The target is a UBC core domain-containing protein from Protostomia, a member of the ubiquitin-conjugating enzyme fold family. The site combines hydrophobic side chains with loops that offer acidic groups and exposed backbone.

Target sequence (possibly one domain of the protein): MATSSGGDSQEGWLFLVASGSGDGSVSWGLENEDDMDLRVWTGTIIGPPRTTYEGRIYNLRIECGDDYPQRPPNVWFITRINMKGIDHMGKVCSRDVPILCKWQNSYTMATLLRDLRRSMTLKENLKLPQPPEGSTY

Starting 72-residue minibinder: QNEMSNAARILLLKLFRARIPQMPLDEAKKKLKRHLHMVGGPPEWAERVDRITSKEELDAYVREIIEEYERQ

Co-folded model of the target and the binder:
Amino acid sequence: MATSSGGDSQEGWLFLVASGSGDGSVSWGLENEDDMDLRVWTGTIIGPPRTTYEGRIYNLRIECGDDYPQRPPNVWFITRINMKGIDHMGKVCSRDVPILCKWQNSYTMATLLRDLRRSMTLKENLKLPQPPEGSTY
Amino acid sequence: QNEMSNAARILLLKLFRARIPQMPLDEAKKKLKRHLHMVGGPPEWAERVDRITSKEELDAYVREIIEEYERQ
């Protein structure tokens, strides 16, 4: 019999370190419980109303290198998105996204995810046609 | 609103504390500052790390921080 995927213990540990905004619009958590240096996080953004992103669930991967938070993390959308500053592989390009190009060492996962969600509401983004809902890179 | 629960903060700090014996002091200090940033601690907590000169002192400081979150 195949072993359980570790759902009980994985869900317990990841649930304990999972965090999010009070209104549920963004959330984040450690990707693997064995990641003792807190390097790789998953994030979730709920697309804001009155945009082409509305109601969609966007999963992100956030990698905090050795010099984080002195340097920004590397950020990828896992869920396909059409938004300025996101390249063809889903990577959030630091030179095109203000929070990353003007990074400050006080910024947190919450700061990052909220700013990315706010960017969906900007005039340049809010009406962009989107890939099929739920598709991934 | 609180972005990370105190239970999560305490868990992460306890897991870090258990690793202090396995690493040199300067590595442990750098990693503690990273953990304090991740749990959202006040900036002055990370600044105090710079003044620590032994692993015993560092371990005691991490315990102090954990106890502070437990009181909240």
């Amino acid at each position: 019999m195949a072993t359980s995927s570790g759902g009980d213990s994985q869900e317990g540990w990841l649930f304990l370190v999972a965090s999010g905004s009070g209104d549920g619009s963004v959330s984040w958590g450690l990707e693997n419980e064995d990641d003792m240096d807190l390097r790789v996080w998953t994030g979730t953004i709920i697309g804001p109303p009155r945009t082409t992103y509305e109601g969609r669930i966007y999963n992100l991967r956030i990698e905090c290198g050795d010099d984080y938070p002195q340097r920004p993390p590397n950020v990828w959308f896992i869920t396909r998105i059409n938004m300025k500053g996101i390249d063809h592989m889903g990577k959030v390009c630091s030179r095109d996204v203000p929070i990353l190009c003007k990074w400050q060492n006080s910024y947190t996962m919450a700061t990052l995810l909220r700013d990315l969600r706010r960017s969906m509401t900007l005039k340049e983004n809010l009406k962009l046609p989107q890939p099929p809902e739920g598709s991934t890179y | 609103q609180n972005e990370m629960s105190n239970a999560a903060r305490i868990l992460l700090l306890k897991l870090f504390r258990a690793r202090i014996p396995q690493m040199p002091l300067d590595e442990a200090k750098k990693k503690l500052k990273r953990h304090l940033h991740m749990v959202g601690g006040p900036p002055e907590w990370a600044e105090r790390v710079d003044r620590i000169t032994s692993k015993e002192e560092l371990d005691a400081y991490v315990r102090e921080i954990i106890e502070e979150y437990e009181r909240q």

The binder's first helix presents Leu12 and Arg19 to the target, and its second presents Lys31, Arg34, His35, His37 and Met38. All structures and binding outcomes here are computational estimates, and none has been measured. Each variant is made from, and compared with, the working design, meaning the best one so far. Swaps always refer to binder residues.

## Variant 1

Swapping alanine 8 to glutamate and arginine 34 to glutamine is predicted to diminish binding. Ala8 only grazes target Leu16 and Val17, whereas Arg34 hydrogen-bonds to the backbone of target Asp37, Cys64, Gly65 and Tyr68. The shorter glutamine may not span those loops, but the variant has no reliable pose and the swaps cannot be separated.

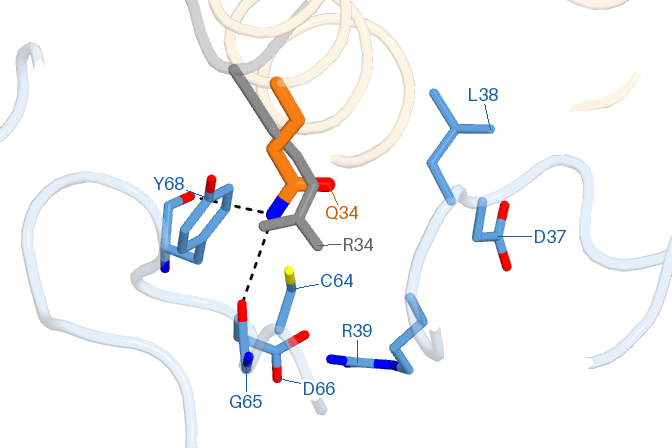
Arginine 34 to glutamine, with the old side chain gray, the new one orange, and target residues including Asp37, Cys64 and Tyr68 blue. These views use one predicted model apiece and draw its polar contacts as dashes; the text counts only contacts that most of the models share.

## Variant 2

Together, asparagine 2 to aspartate, arginine 19 to glutamine and arginine 34 to alanine are predicted to be strongly deleterious. Asn2 hardly meets the target, but Arg19 forms a salt bridge with target Asp37, and packs against Met36 while hydrogen-bonding to its backbone. Removing both arginines plausibly explains why no dependable binding mode emerges.

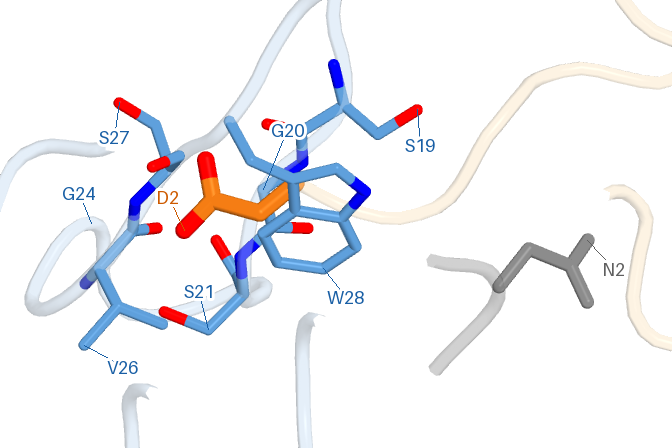
Asparagine 2 to aspartate, overlaid on the earlier pose near target Ser19 and Gly20.

## Variant 3

On its own, arginine 19 to asparagine is predicted to diminish binding. The placement becomes uncertain. Asparagine is short and neutral, so it cannot replace the salt bridge to target Asp37 and probably falls short of Met36.

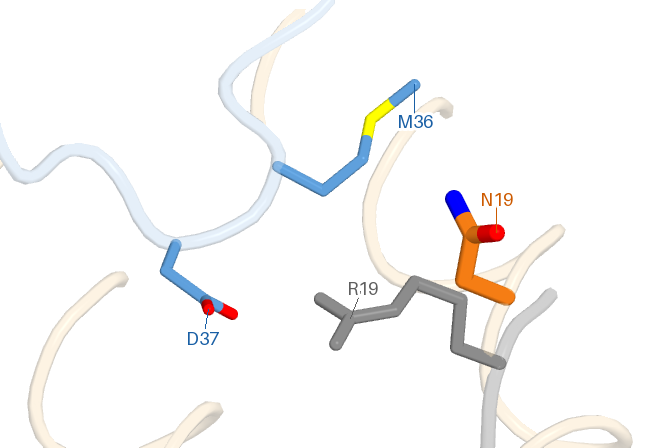
Arginine 19 to asparagine beside target Met36 and Asp37.

## Variant 4

Arginine 34 to tryptophan is predicted to be deleterious. No trustworthy pose results. A rigid indole with a lone NH is presumably a poor substitute for a flexible arginine, which can donate hydrogen bonds to the target backbone in several directions.

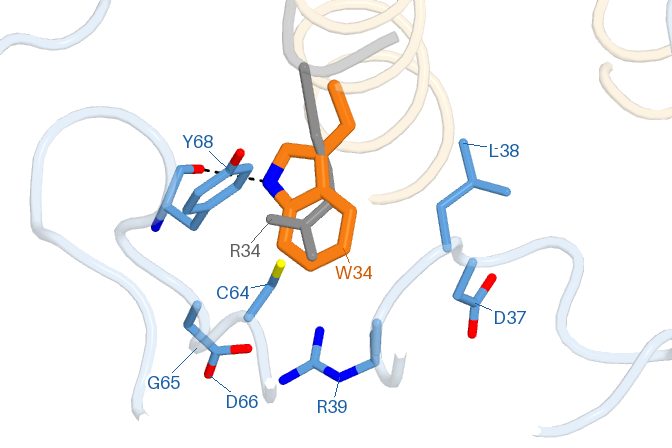
Arginine 34 to tryptophan among target Asp37, Cys64, Gly65 and Tyr68.

## Variant 5

Combining serine 5 to tyrosine, arginine 34 to aspartate and histidine 37 to tryptophan is predicted to diminish binding sharply. Ser5 is peripheral, but His37 rests against target Tyr68, Pro69 and Ser106, hydrogen-bonding to Tyr68 and the Tyr107 backbone. Tryptophan may crowd that spot, and aspartate cannot donate Arg34's hydrogen bonds. With the pose unresolved, both explanations are tentative.

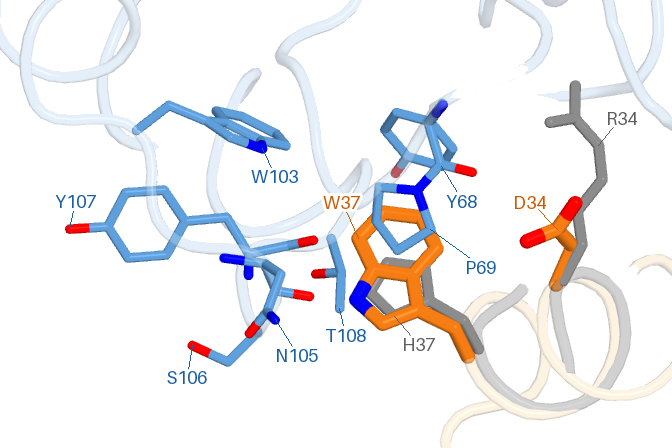
Histidine 37 to tryptophan and arginine 34 to aspartate, overlaid on the earlier pose near target Tyr68, Pro69 and Tyr107.

## Variant 6

Glutamate 3 to aspartate with lysine 31 to aspartate is predicted to be deleterious. Glu3 merely brushes target Ser19 and Gly20, while Lys31 forms a salt bridge with target Asp37. Reversing that charge is the likelier cause, although the variant cannot be placed with confidence.

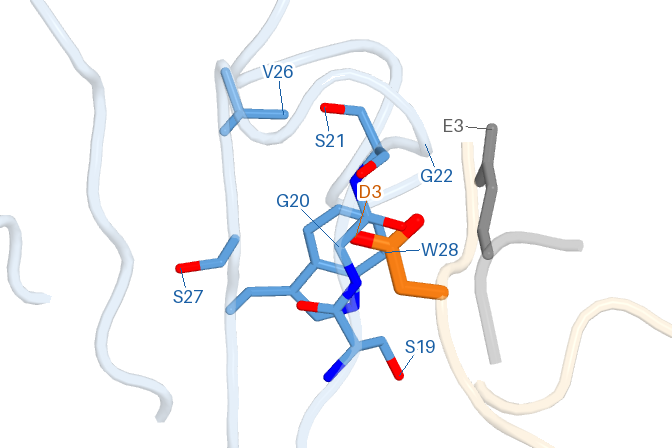
Glutamate 3 to aspartate, overlaid on the earlier pose near target Ser19 and Gly20.

## Variant 7

Methionine 38 to leucine is predicted to boost binding greatly. Methionine packs against target Leu38, Trp41, Cys64 and Tyr68, and leucine keeps all but Cys64. Elsewhere, binder Met4, Ala8 and Leu12 gain packing on target Trp41, Val17 and Trp13, respectively. A less flexible hydrophobic side chain may seat the whole binder better. This becomes the working design.

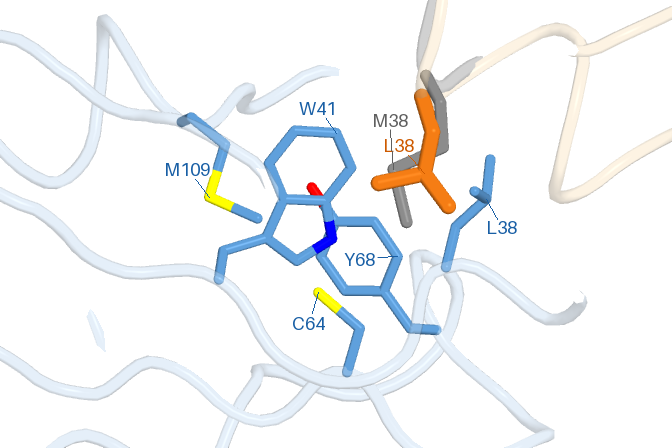
Methionine 38 to leucine against target Leu38, Trp41, Cys64 and Tyr68.

## Variant 8

Leucine 12 to phenylalanine, arginine 34 to tyrosine and histidine 37 to serine are jointly predicted to be highly deleterious. Leu12 lies against target Trp13, Val17 and Leu38, where a ring may fit poorly. The other swaps remove Arg34's donor group and the His37 ring that rests on target Pro69. No clear pose remains to tell these effects apart.

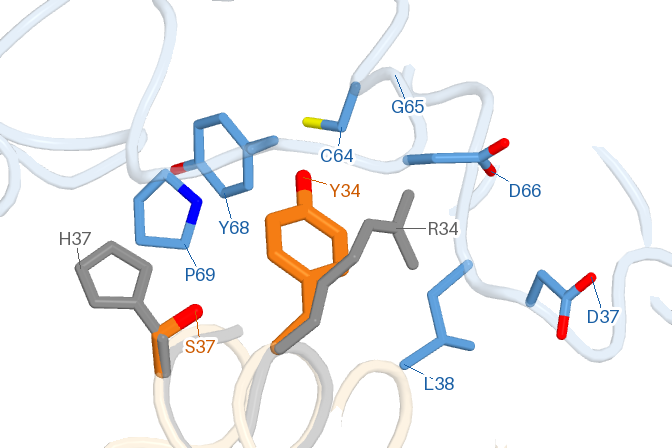
Arginine 34 to tyrosine and histidine 37 to serine, overlaid on the earlier pose near target Cys64, Tyr68 and Pro69.

## Variant 9

Pairing glutamate 3 to arginine with leucine 11 to isoleucine is predicted to diminish binding substantially. Position 3 still only skims the target around Ser19, and isoleucine packs on target Trp13 as leucine does. The contacts do not explain the drop.

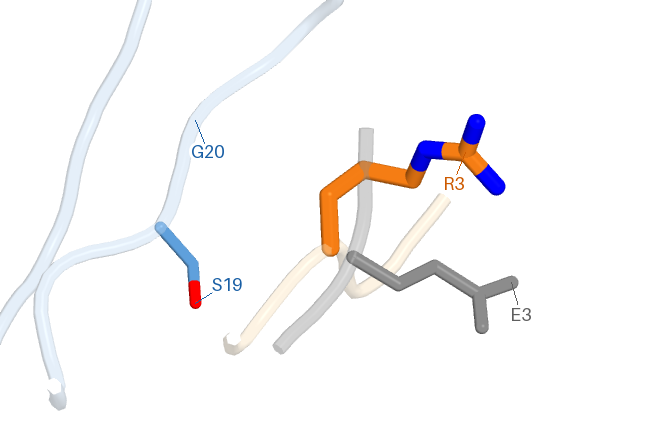
Glutamate 3 to arginine near target Ser19 and Gly20.

## Variant 10

Methionine 4 to threonine, alanine 8 to serine and arginine 19 to histidine are together predicted to be very deleterious. Met4 packs on target Trp41, and Ala8 on target Leu16 and Val17, so polar replacements may suit them badly. Histidine also lacks arginine's reach and dependable charge. The pose is too uncertain to assign blame.

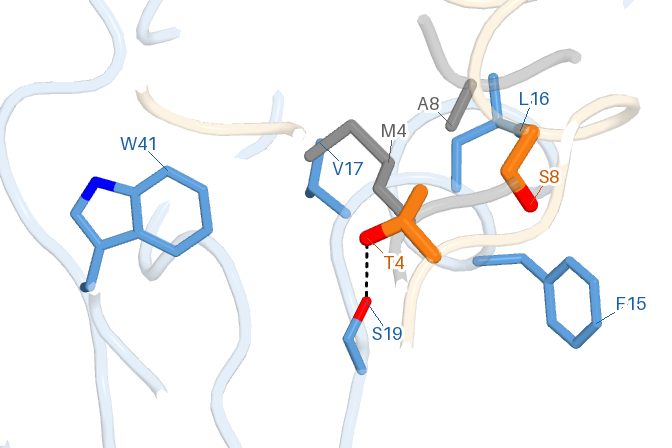
Alanine 8 to serine and methionine 4 to threonine near target Leu16, Val17 and Trp41.

## Variant 11

The combination of leucine 11 to arginine, leucine 15 to lysine and leucine 38 to phenylalanine is predicted to be beneficial. Phe38 keeps leucine's partners and regains target Cys64. Where Leu15 scarcely reaches target Trp13, Lys15 packs on target Met36 and hydrogen-bonds to the Glu33 backbone. Arg11 has no stable partner, and binder Met4 and Ala8 lose their packing. Fuller hydrophobic filling and the new polar contact may outweigh those losses, though no swap is isolated. All three carry forward.

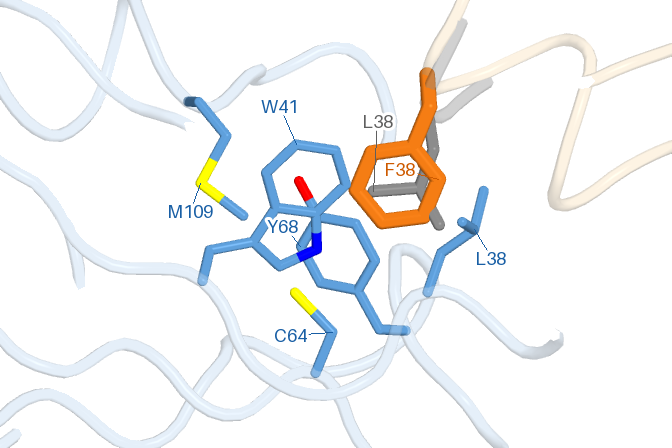
Leucine 38 to phenylalanine against target Leu38, Trp41, Cys64 and Tyr68.

## Variant 12

Arginine 19 to lysine is predicted to diminish binding. Lysine still packs on target Met36 but loses the backbone hydrogen bond there and the Asp37 salt bridge. Binder Lys15 trades its earlier contacts for packing and a salt bridge with target Glu33. Positive charge alone seems insufficient at position 19, where arginine's longer, forked end can serve both partners.

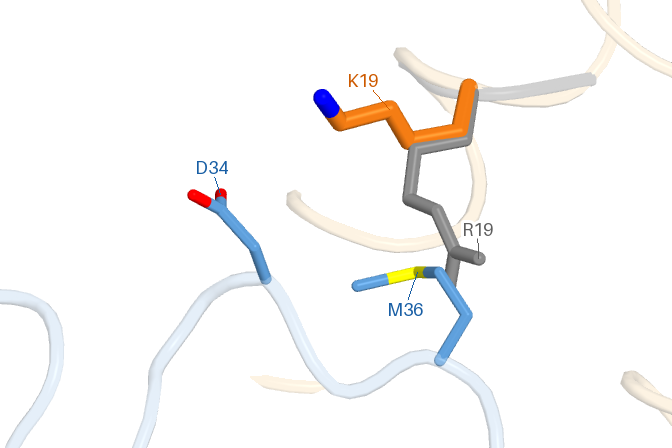
Arginine 19 to lysine near target Asp34 and Met36, with the old binder overlaid on the new pose.

## Variant 13

For leucine 12 to tyrosine, the swap is predicted to be strongly deleterious. Leucine here only grazes target Leu38, while tyrosine packs on target Leu16, Met36 and Leu38 and hydrogen-bonds to the Met36 backbone. However, the binder shifts, and its Lys15, Arg19 and His35 lose their hydrogen bonds to the target backbone. The ring appears to make its own contacts at its neighbors' expense.

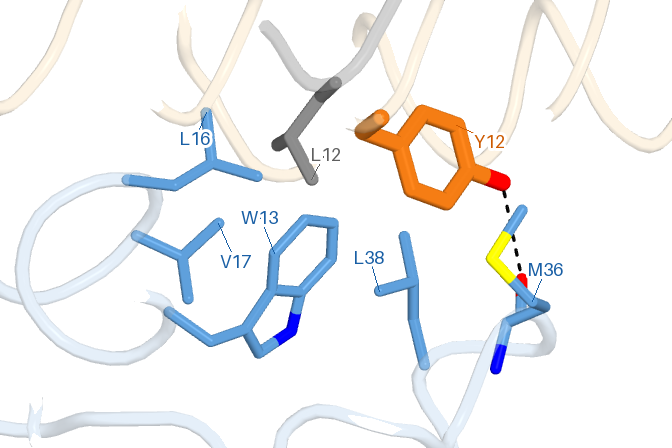
Leucine 12 to tyrosine among target Leu16, Met36 and Leu38.

## Variant 14

Arginine 34 to leucine is predicted to diminish binding severely. Leucine packs on target Leu38 and Tyr68 but cannot hydrogen-bond to the backbone of target Asp37, Leu38, Cys64 and Gly65 as arginine does. Binder Lys15 and His35 lose hydrogen bonds too, suggesting that Arg34 helps position the wider interface.

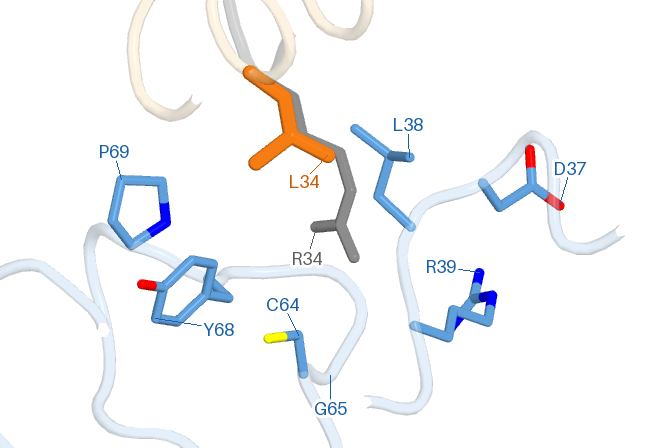
Arginine 34 to leucine among target Asp37, Leu38, Cys64 and Tyr68.

## Variant 15

Phenylalanine 16 to leucine plus arginine 34 to tyrosine is predicted to be highly deleterious. Neither side chain at position 16 engages the target consistently. Tyr34 packs on target Tyr68 and keeps the hydrogen bond to the Leu38 backbone, but loses those to Asp37, Cys64 and Gly65. A hydroxyl probably cannot tie these loops together as arginine does.

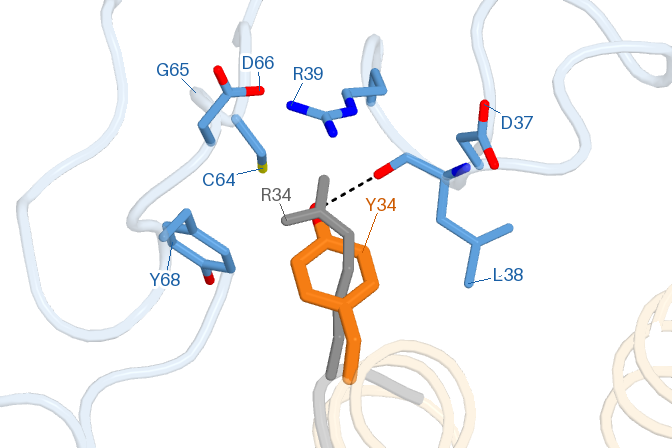
Arginine 34 to tyrosine among target Leu38, Cys64, Gly65 and Tyr68.

## Variant 16

Glutamine 1 to aspartate with glutamate 3 to leucine is predicted to boost binding. Both original residues only brush the target. Asp1 now packs on target Ser21, hydrogen-bonds to the Gly22 backbone and forms a salt bridge with Arg114. Leu3 packs on target Gly20 and makes a backbone hydrogen bond to Ser19, which binder Asn2 now also hydrogen-bonds to. The pair seems to fasten a loose N-terminus, and both swaps join the working design.

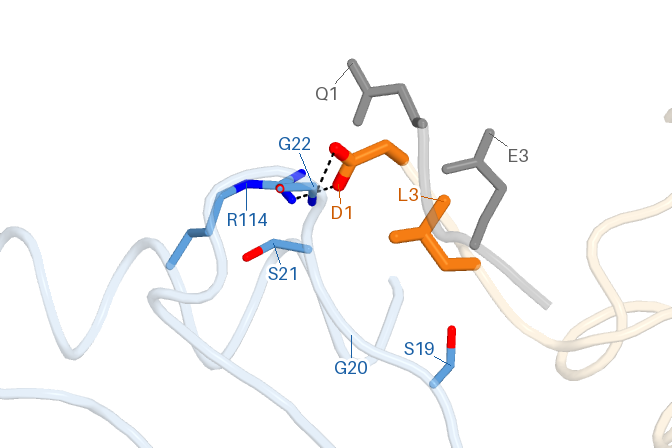
Glutamate 3 to leucine and glutamine 1 to aspartate beside target Ser19, Gly20, Gly22 and Arg114.

## Variant 17

Asparagine 2 to glutamate, arginine 19 to lysine and lysine 31 to arginine are collectively predicted to diminish binding markedly. Arg31 preserves the salt bridge to target Asp37, but Lys19 loses its own and hardly reaches target Met36. Glu2 gives up the hydrogen bond to target Ser19, as do the backbones of binder Leu3 and Met4. Both the N-terminus and the first helix appear to loosen.

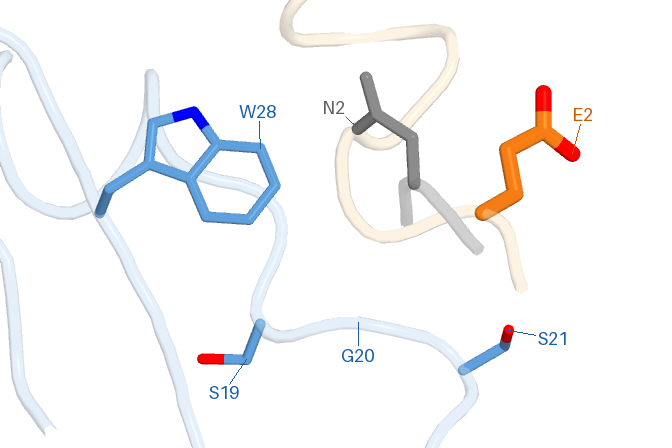
Asparagine 2 to glutamate near target Ser19, Gly20 and Trp28.

## Variant 18

Asparagine 2 to glutamate alongside leucine 12 to tyrosine is predicted to be very deleterious. No convincing pose is found. The swaps may disturb both Asn2's hydrogen bond to target Ser19 and Leu12's fit against target Val17 and Leu38.

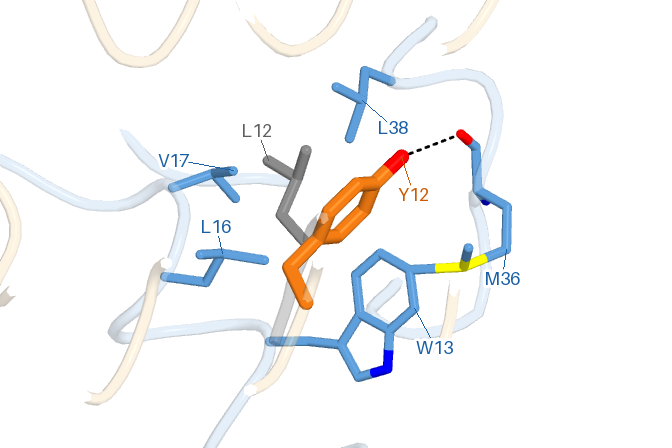
Leucine 12 to tyrosine near target Val17, Met36 and Leu38.

## Variant 19

Leucine 12 to tyrosine with lysine 15 to leucine is predicted to diminish binding greatly. Leucine cannot supply Lys15's salt bridge or hydrogen bond to target Glu33, and tyrosine may again push the binder out of position. The placement is too doubtful to confirm either explanation.

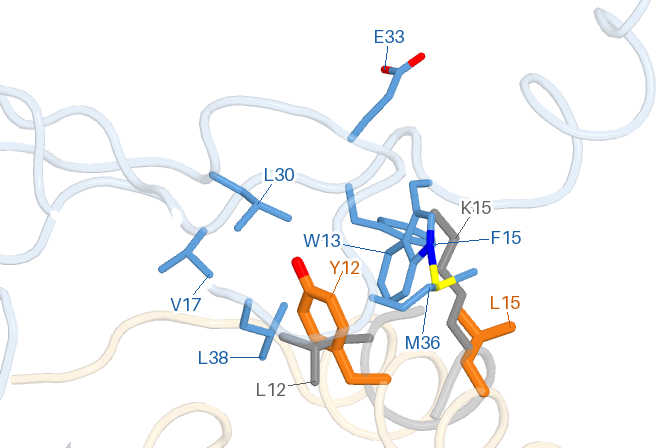
Leucine 12 to tyrosine and lysine 15 to leucine near target Val17, Glu33 and Met36.

## What the predictions favor

The best design overall is variant 16, which is predicted to bind far better than the start and has a confidently modelled interface. It carries Asp1, Leu3, Arg11, Lys15 and Phe38.

Final sequence: DNLMSNAARIRLLKKFRARIPQMPLDEAKKKLKRHLHFVGGPPEWAERVDRITSKEELDAYVREIIEEYERQ

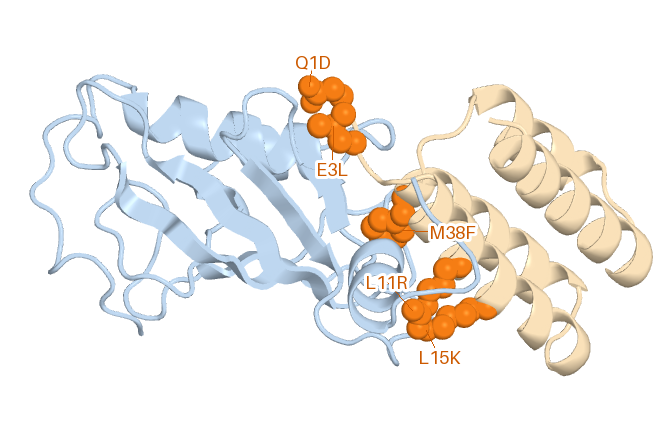
The final complex, with the target pale blue, the binder pale orange and side chains that differ from the start as orange spheres.

The predictions favor arginine at binder position 34, hydrogen-bonding to the target backbone around Asp37 and Cys64, and at position 19, engaging target Met36 and Asp37. Position 38 suits leucine or phenylalanine against target Leu38, Trp41 and Tyr68, while position 12 suits leucine.

Around this core, the favored design pairs binder Arg11 and Lys15 with target Glu33, Lys30 with Asp67, and Lys31 with Asp37. Its His35 and His37 combine packing with hydrogen bonds to the target backbone. Its N-terminus lies along target Ser19 to Gly22, with Asp1 meeting target Arg114. These supporting choices are less certain, since none was tested alone.

The predictions argue against replacing Arg19, even with lysine, replacing Arg34, or putting tyrosine at position 12. On evidence from combined swaps only, they also disfavor acidic residues at positions 2 and 31.